The target is an HTH araC/xylS-type domain-containing protein from Eubacteriales, possibly a single domain of it: MVLDFADRMSRIRQGEKPTQLTISVSNYVRRHISEKISVEDIAKELFMSRPYLSAKFSHEAGMSLTDFILKQKTEEAKRLLRYSDKSAAAISSYLGFSSQSHFSRVFRKYSGKTPAEYRDKYQR

The starting design is an antibody Fv: VH: QVQLQESGPGLVKPSQTLSLTCTVSGYSITGRYLWNWIRQHPGKGLEWIGYILGEGLTSYNPSLKSRVTISRDTSKNQFSLKLSSVTAADTAVYYCARLGYTFDYWGQGTLVTVSS VL: DVVMTQSPLSLPVTLGQPASISCRSSQSLLDSDGYIYLEWFQQRPGQSPRLLIYGVSNRASGVPDRFSGSGSGTDFTLKISRVEAEDVGVYYCYQHDGLTGTFGQGTKLEIK

Backbone model:
């Protein structure tokens, strides 16, 4: 996974190269996708203050660190809604959300649909 | 001990550029923190103006962005604010601050009056 | 842009009694763990602001335990369990998303 990601990024010819910070954060999020992800723990691992990490990531990645994390979790939620029968509550818990209501708001924000609407349309 | 101190003219005429410098002692501005400018209008609340990172990246309040420049001079351990085309509405106490994690450090603030 | 709205804007309190200050954001501020970059600052008369609470509920260094923060999503609260004379001042909530910061209007706490 990490090697495959780094390999693909090194072969990209579009010109924009990911920073070491962007790579490190992306890898952390992937490893911990099914857990609660703490921005403070990322900052601690990278020897940065939380505000500095958030600022630097936003400049380098073109999106907020929080948006990046939630977008990645939303993509995983889409997979679970399409390929499993897990309830929205179970998916919320699996992805480390503090509440189902938070999960539902996040999912609608990044997918445009409620979890139920998304499953109804796309389940396989 | 980390200290921040604002300096610059206390009186600026309308349409001119407000220019302030924050001198930092006890810590390098190239450290991994945000170096902020914040202002407070007379009898009113705080307004975030913008920050600069030690490597020179900046971000500004969208309502002020067209008139704001924040810069740094690492050899003097200073960062500066320029606000162009000022009006009486820009009269405020201006603070520099290192905002972060479990501590913050603020300058004492400097009043800048915009008046003809 | 995120708008931070505080209430009340003026809060007279009897010494020794509790105080509660509300802050509402125009957008959800939750991060991936259900908490946000929501901070509370205190500005005593004639002084620069200082950090009281970071990360919704964590007291900054040197802040007495009579101060506590709570909330989630768009609704946040700062509480003072027993107001002391030194607590007079203006209290601000603040959010920062990595690119921009926004203060609430401030709540002036005074002893009646």
């Amino acid at each position: 996974m990490v090697l495959d990601f780094a390999d693909r990024m090194s072969r990209i010819r579009q010109g924009e190269k990911p920073t070491q910070l962007t790579i490190s954060v992306s890898n952390y999020v992937r490893r911990h996708i099914s857990e609660k992800i703490s921005v403070e723990d990322i900052a601690k691992e990278l020897f940065m203050s939380r505000p500095y990490l958030s600022a630097k990531f936003s400049h380098e990645a073109g999106m907020s660190l929080t948006d990046f994390i939630l977008k990645q979790k939303t993509e995983e939620a889409k997979r679970l809604l399409r390929y499993s029968d897990k309830s929205a509550a179970a998916i919320s818990s699996y992805l480390g959300f503090s509440s189902q209501s938070h999960f539902s708001r996040v999912f609608r924000k990044y997918s445009g649909k409620t979890p139920a609407e998304y499953r109804d349309k796309y389940q396989r | 001990q980390v200290q921040l101190q604002e300096s610059g003219p206390g009186l600026v005429k309308p349409s001119q550029t407000l220019s302030l410098t924050c001198t930092v002692s006890g810590y390098s501005i190239t450290g991994r923190y945000l170096w902020n400018w914040i202002r407070q209008h007379p009898g009113k609340g705080l307004e975030w103006i913008g920050y600069i990172l030690g490597e020179g990246l900046t971000s500004y309040n969208p309502s002020l962005k067209s008139r704001v420049t924040i810069s740094r001079d690492t050899s003097k351990n200073q960062f500066s604010l320029k606000l162009s085309s000022v009006t009486a509405a820009d009269t405020a106490v201006y603070y520099c601050a290192r905002l972060g994690y479990t501590f913050d450090y603020w300058g004492q603030g400097t009043l800048v009056t915009v008046s003809s | 842009d995120v708008v931070m709205t505080q209430s009340p804007l003026s809060l007279p309190v009897t010494l020794g009694q509790p105080a509660s200050i509300s802050c509402r954001s125009s957008q959800s501020l939750l991060d991936s763990d259900g908490y946000i970059y929501l901070e509370w600052f205190q500005q005593r008369p004639g002084q620069s602001p200082r950090l009281l609470i970071y990360g919704v509920s964590n007291r900054a260094s040197g802040v007495p335990d009579r101060f506590s923060g709570s909330g989630s999503g768009t609704d946040f609260t700062l509480k003072i369990s027993r107001v002391e004379a030194e607590d007079v001042g203006v209290y601000y909530c603040y959010q920062h998303d990595g690119l921009t910061g926004t203060f609430g209007q401030g709540t002036k706490l005074e002893i009646k």

Residues are numbered sequentially along each chain shown, not by an antibody scheme. H: and L: mark the heavy and light chains, and residues without a prefix belong to the target. All structures and outcomes here are computed, by predicting each complex and assessing its interface, and none is measured.

The site is mostly helical. The heavy chain covers the target loop F47 to S49 and the following helix, which presents R50, P51, Y52, A55, K56 and H59. The light chain reaches that helix too, while its CDR-L1 extends to K36, I37, I69, L70 and H102. Each step mutates the working design, meaning the best design so far.

The first step, H:Y51F in CDR-H2, underperforms the starting design in silico. The tyrosine rests against A55 and H59 and hydrogen-bonds to H59. Phenylalanine keeps the ring but lacks the hydroxyl, which suggests that this polar group matters. The variant cannot be placed reliably on the target, however, so its contacts are unknown. Tyrosine stays.

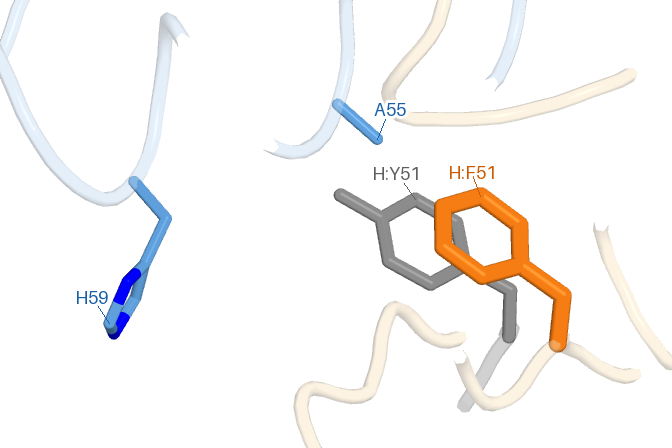
H:Y51F beside A55 and H59, with the old side chain in gray, the new one in orange and target residues in blue. Throughout, dashed lines are the polar contacts of just the one model drawn; only those that persist from model to model count as bonds in the text.

H:R32G, in CDR-H1, also underperforms and is dropped. The arginine hydrogen-bonds to the backbone of L46 and F47 and lies against M48 and Y52. Glycine retains only the main-chain hydrogen bond to S49. Elsewhere, H:L34 gains contact with A55 and L:S32 loses its bond to I37. The likely cost is the arginine's grip on the target loop, where backbone carbonyls suit a long hydrogen-bond donor.

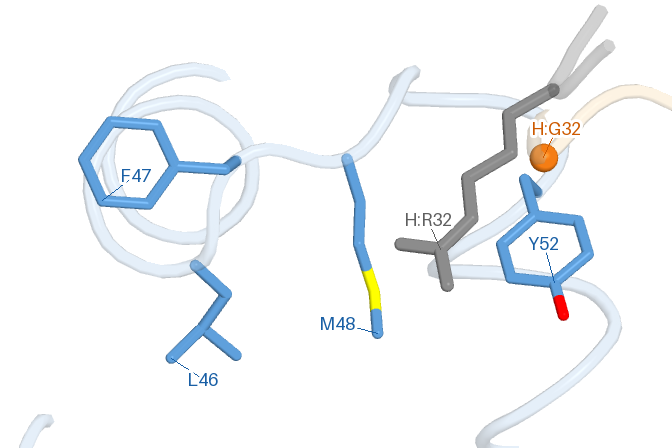
H:R32G with L46, F47, M48 and Y52.

With L:S28R in CDR-L1, the computed result is about level with the working design. The serine has no consistent contact with the target, and the arginine brings a positive charge close to another, R105. The contact of L:L30 with H102 and the bond from L:S32 to I37 both disappear. These changes look unfavorable but carry no clear penalty. The mutation is not kept.

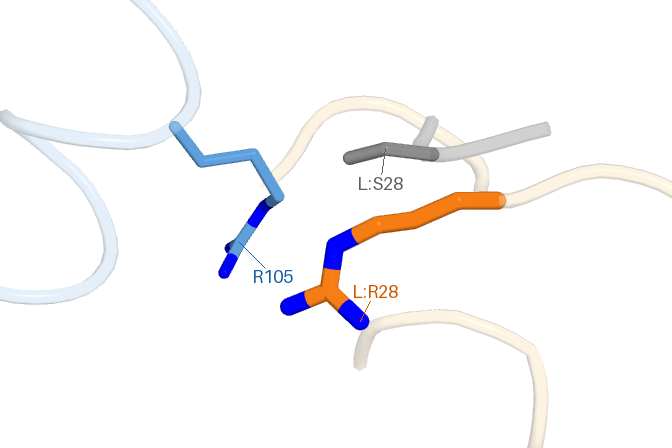
L:S28R near R105.

Back in CDR-H2, H:Y51I underperforms by a wide margin and is discarded. The prediction settles on no dependable arrangement of the complex. Isoleucine is shorter than tyrosine, branched and unable to hydrogen-bond through its side chain, so it plausibly gives up both the bond to H59 and the ring's fit against A55 and H59.

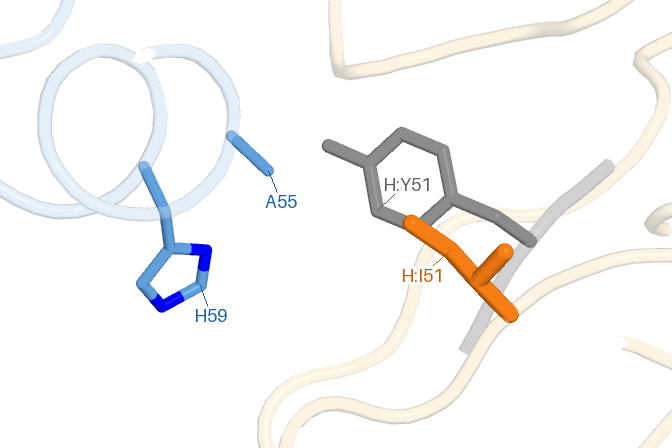
H:Y51I with A55 and H59.

The CDR-L1 mutation L:S32D makes no appreciable difference in silico. Serine bonds to the backbone of I37 and sits against I69 and L70, whereas aspartate only grazes H102. L:L30 also leaves H102, and L:D33 stops packing against K36. That so much can change without effect suggests these contacts contribute little. The working design keeps its serine.

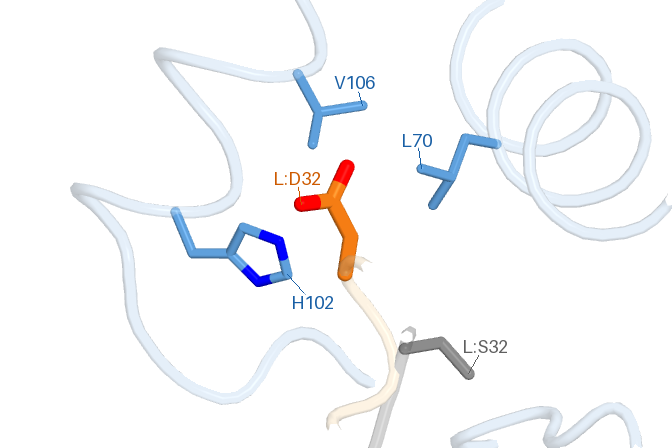
L:S32D with L70, H102 and V106, the old binder superimposed on the new pose.

Next, H:E55N in CDR-H2 underperforms the working design. Glutamate hydrogen-bonds to Y52 and forms a salt bridge with K56. Asparagine is shorter and neutral, but the modelled complex is too uncertain to show whether reach, charge or something else accounts for the result. Glutamate is retained.

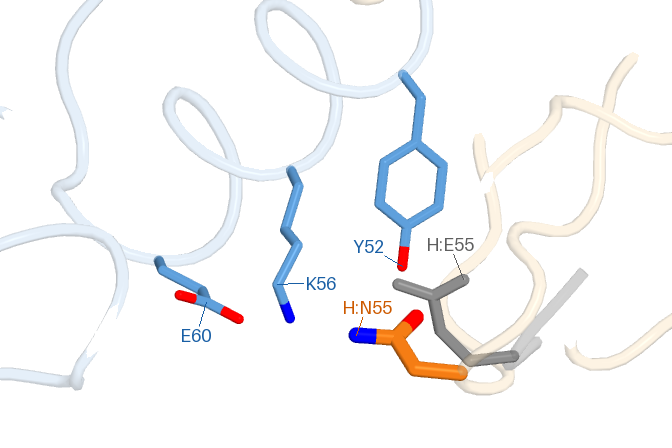
H:E55N with Y52, K56 and E60.

L:S32T performs about the same as the working design and is left aside. Although threonine preserves a hydroxyl, it loses the serine's contacts with I37, I69 and L70 and merely brushes K36. H:L34 picks up A55, while L:L30 loses H102. As with aspartate, the serine's interactions appear dispensable.

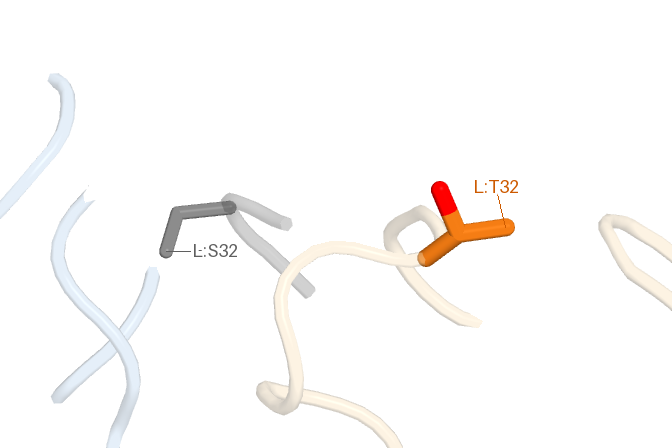
L:S32T, with the old binder superimposed on the new pose and no target residue near enough to draw.

Further along CDR-L1, L:G34Y neither outperforms nor underperforms. Glycine hardly reaches H102, while tyrosine lies against both K36 and H102 and hydrogen-bonds to the backbone and side chain of S98. In exchange, L:S32 loses its bond to I37 and its contact with I69, and L:D33 no longer packs against K36. The gains and losses may cancel, or this edge of the site may simply count for little. Glycine stays.

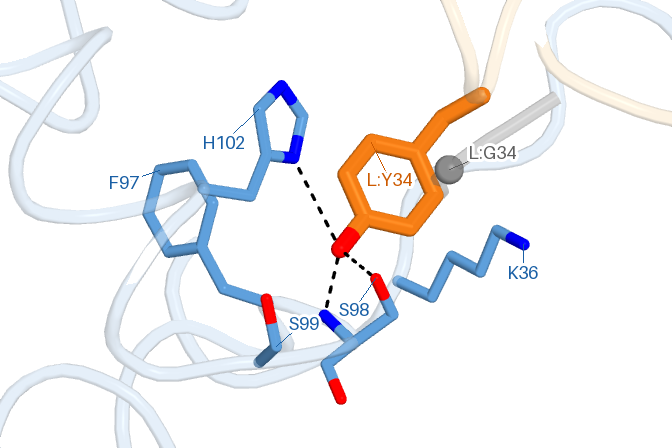
L:G34Y among K36, F97, S98, S99 and H102.

H:L53D, in CDR-H2, underperforms heavily in silico and is rejected. Leucine provides a nonpolar surface against the ring of Y52. No trustworthy pose emerges for the aspartate variant. A reasonable inference is that it removes this hydrophobic contact and puts a carboxylate where shedding water is costly, even with K56 nearby.

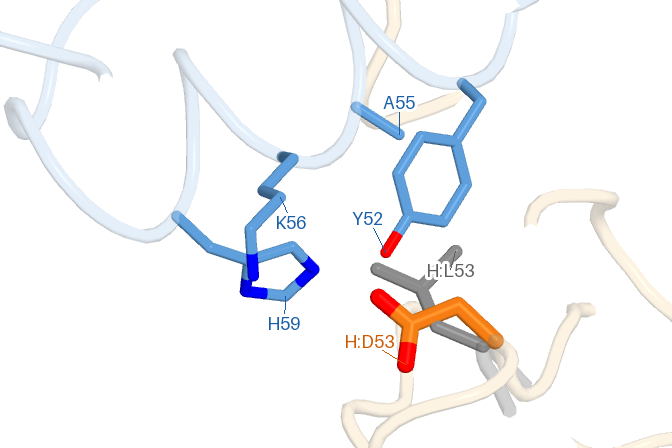
H:L53D with Y52, A55, K56 and H59, the variant superimposed on the earlier design's pose.

In the same loop, H:S59A leaves the outcome essentially unchanged. Serine and alanine each make only glancing contact with the target's H59, and H:Y101 adds a contact with S49. The serine hydroxyl seems to do little at the interface, and the mutation is not adopted.

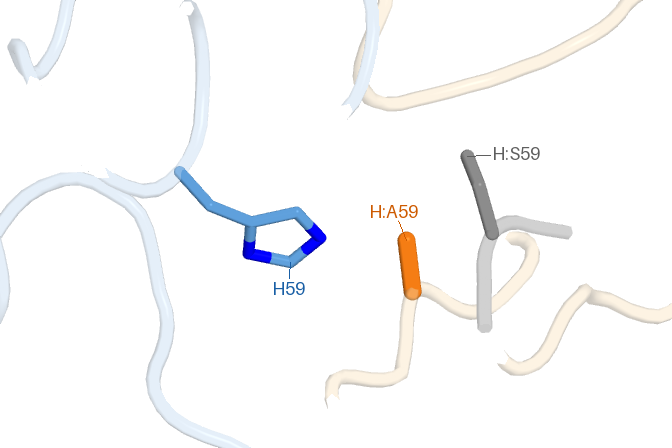
H:S59A beside the target's H59.

The step to H:Y51K underperforms, so tyrosine remains. Lysine is long and can donate hydrogen bonds, but it has no flat ring to set against A55 and H59, and the variant's placement is unresolved. Together, the phenylalanine, isoleucine and lysine results suggest that this position favors an aromatic ring and a hydroxyl in combination.

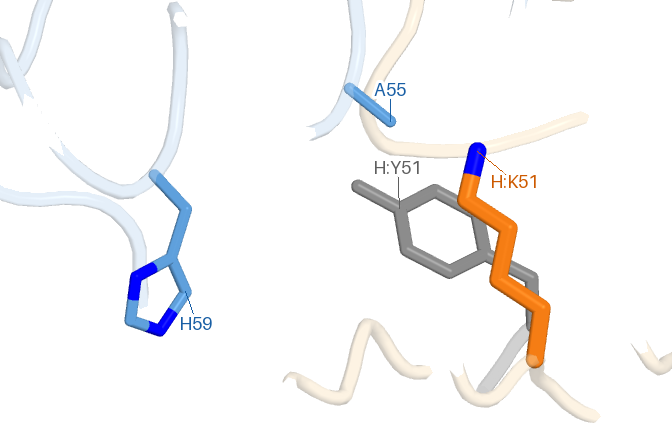
H:Y51K with A55 and H59.

H:L57Y, also in CDR-H2, outperforms the working design in silico. Leucine contacts only H59. Tyrosine keeps that contact, extends along the helix to E60 and hydrogen-bonds to it. H:L53 also gains contact with A55, while L:L30 loses H102 and L:S32 loses I37 and I69. The benefit probably comes from a longer side chain that offers a ring to the histidine and a donor to the carboxylate. H:L57Y joins the working design.

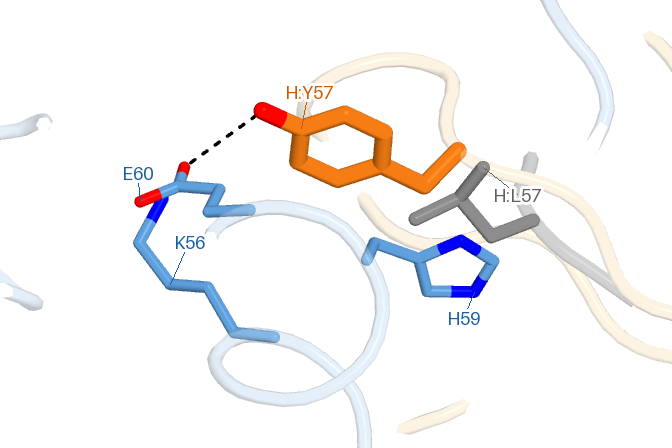
H:L57Y with K56, H59 and E60.

On this new background, H:E55V comes out about even. The glutamate here lies against Y52 and K56, with its hydrogen bond and salt bridge intact, but it is also near the negative charge of E60. Valine keeps only the packing against K56, and H:Y51 loses contact with A55. Relief from repulsion may offset the lost polar bonds, and the salt bridge is evidently not essential in this setting. Asparagine was tested before H:L57Y, so the two results are not directly comparable. Valine is not carried forward.

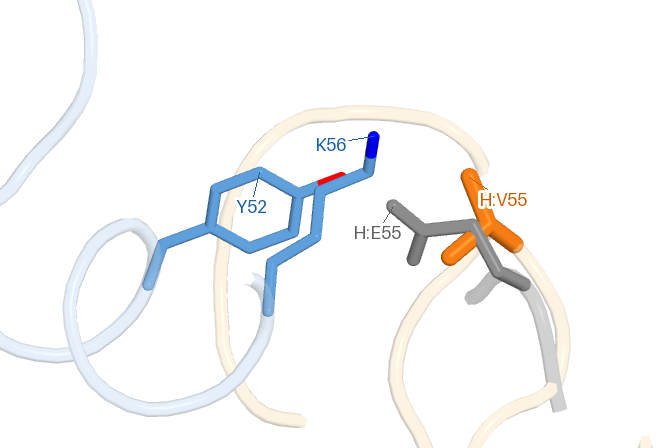
H:E55V with Y52 and K56.

H:E55D likewise roughly matches the working design, which stays as it is. Aspartate preserves the bond to Y52, the salt bridge with K56 and the proximity to E60, but not the glutamate's packing. L:D33 gains contact with V39, and H:Y51 loses A55. The shorter acid appears to strike much the same balance of attraction and repulsion.

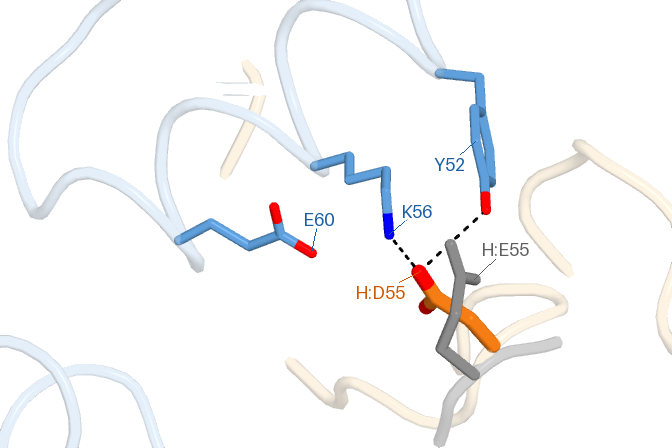
H:E55D with Y52, K56 and E60.

In CDR-H3, H:Y101D outperforms the working design in silico and is kept. The tyrosine hydrogen-bonds to E40 and spreads across E40, S49, R50 and P51. Aspartate contacts S49 and hydrogen-bonds to the backbone of R50, while H:L99 newly meets P51. R50 lies at the start of a helix, where exposed backbone amides and the helix dipole generally favor a small, negatively charged acceptor. That match may explain why a smaller footprint does better.

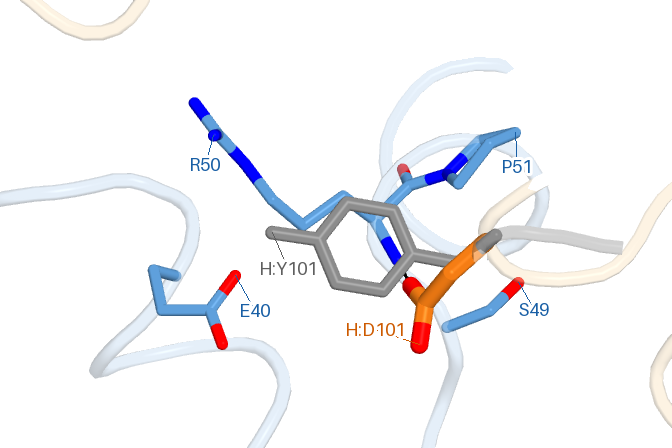
H:Y101D with E40, S49, R50 and P51.

The best design overall is H:L57Y/H:Y101D. It far outperforms the starting design in silico, and its interface is predicted with moderate confidence.

Its sequence is: VH: QVQLQESGPGLVKPSQTLSLTCTVSGYSITGRYLWNWIRQHPGKGLEWIGYILGEGYTSYNPSLKSRVTISRDTSKNQFSLKLSSVTAADTAVYYCARLGDTFDYWGQGTLVTVSS VL: DVVMTQSPLSLPVTLGQPASISCRSSQSLLDSDGYIYLEWFQQRPGQSPRLLIYGVSNRASGVPDRFSGSGSGTDFTLKISRVEAEDVGVYYCYQHDGLTGTFGQGTKLEIK

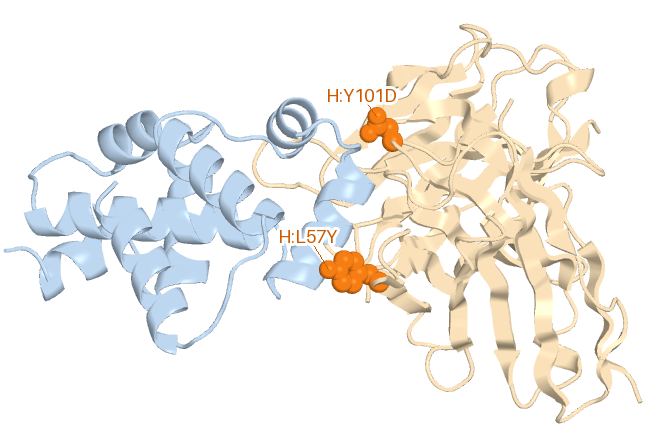
The whole final complex, with the target in pale blue, the binder in pale orange and the H:L57Y/H:Y101D side chains as orange spheres.

For this target, the predictions favor a heavy chain that engages the helix from R50 to E60 at both ends, along with the loop before it. At the start of the helix, they favor a small acidic acceptor, H:D101, facing the R50 backbone. At the far end, they favor tyrosines, H:Y51 and H:Y57, which combine ring packing with hydrogen bonds to H59 and E60 respectively. The long donor side chain of H:R32 suits the backbone of L46 and F47, and the nonpolar H:L53 suits Y52.

The changes to avoid, by these predictions, are replacing H:Y51, stripping the side chain from H:R32 and putting an acid in place of H:L53. H:E55 tolerates valine or aspartate with H:Y57 present, although asparagine underperforms in the starting design. The mutations tried at L:S28, L:S32, L:G34 and H:S59 bring no computed benefit, even when they add hydrogen bonds, so a new contact is best judged by where it sits and what it displaces.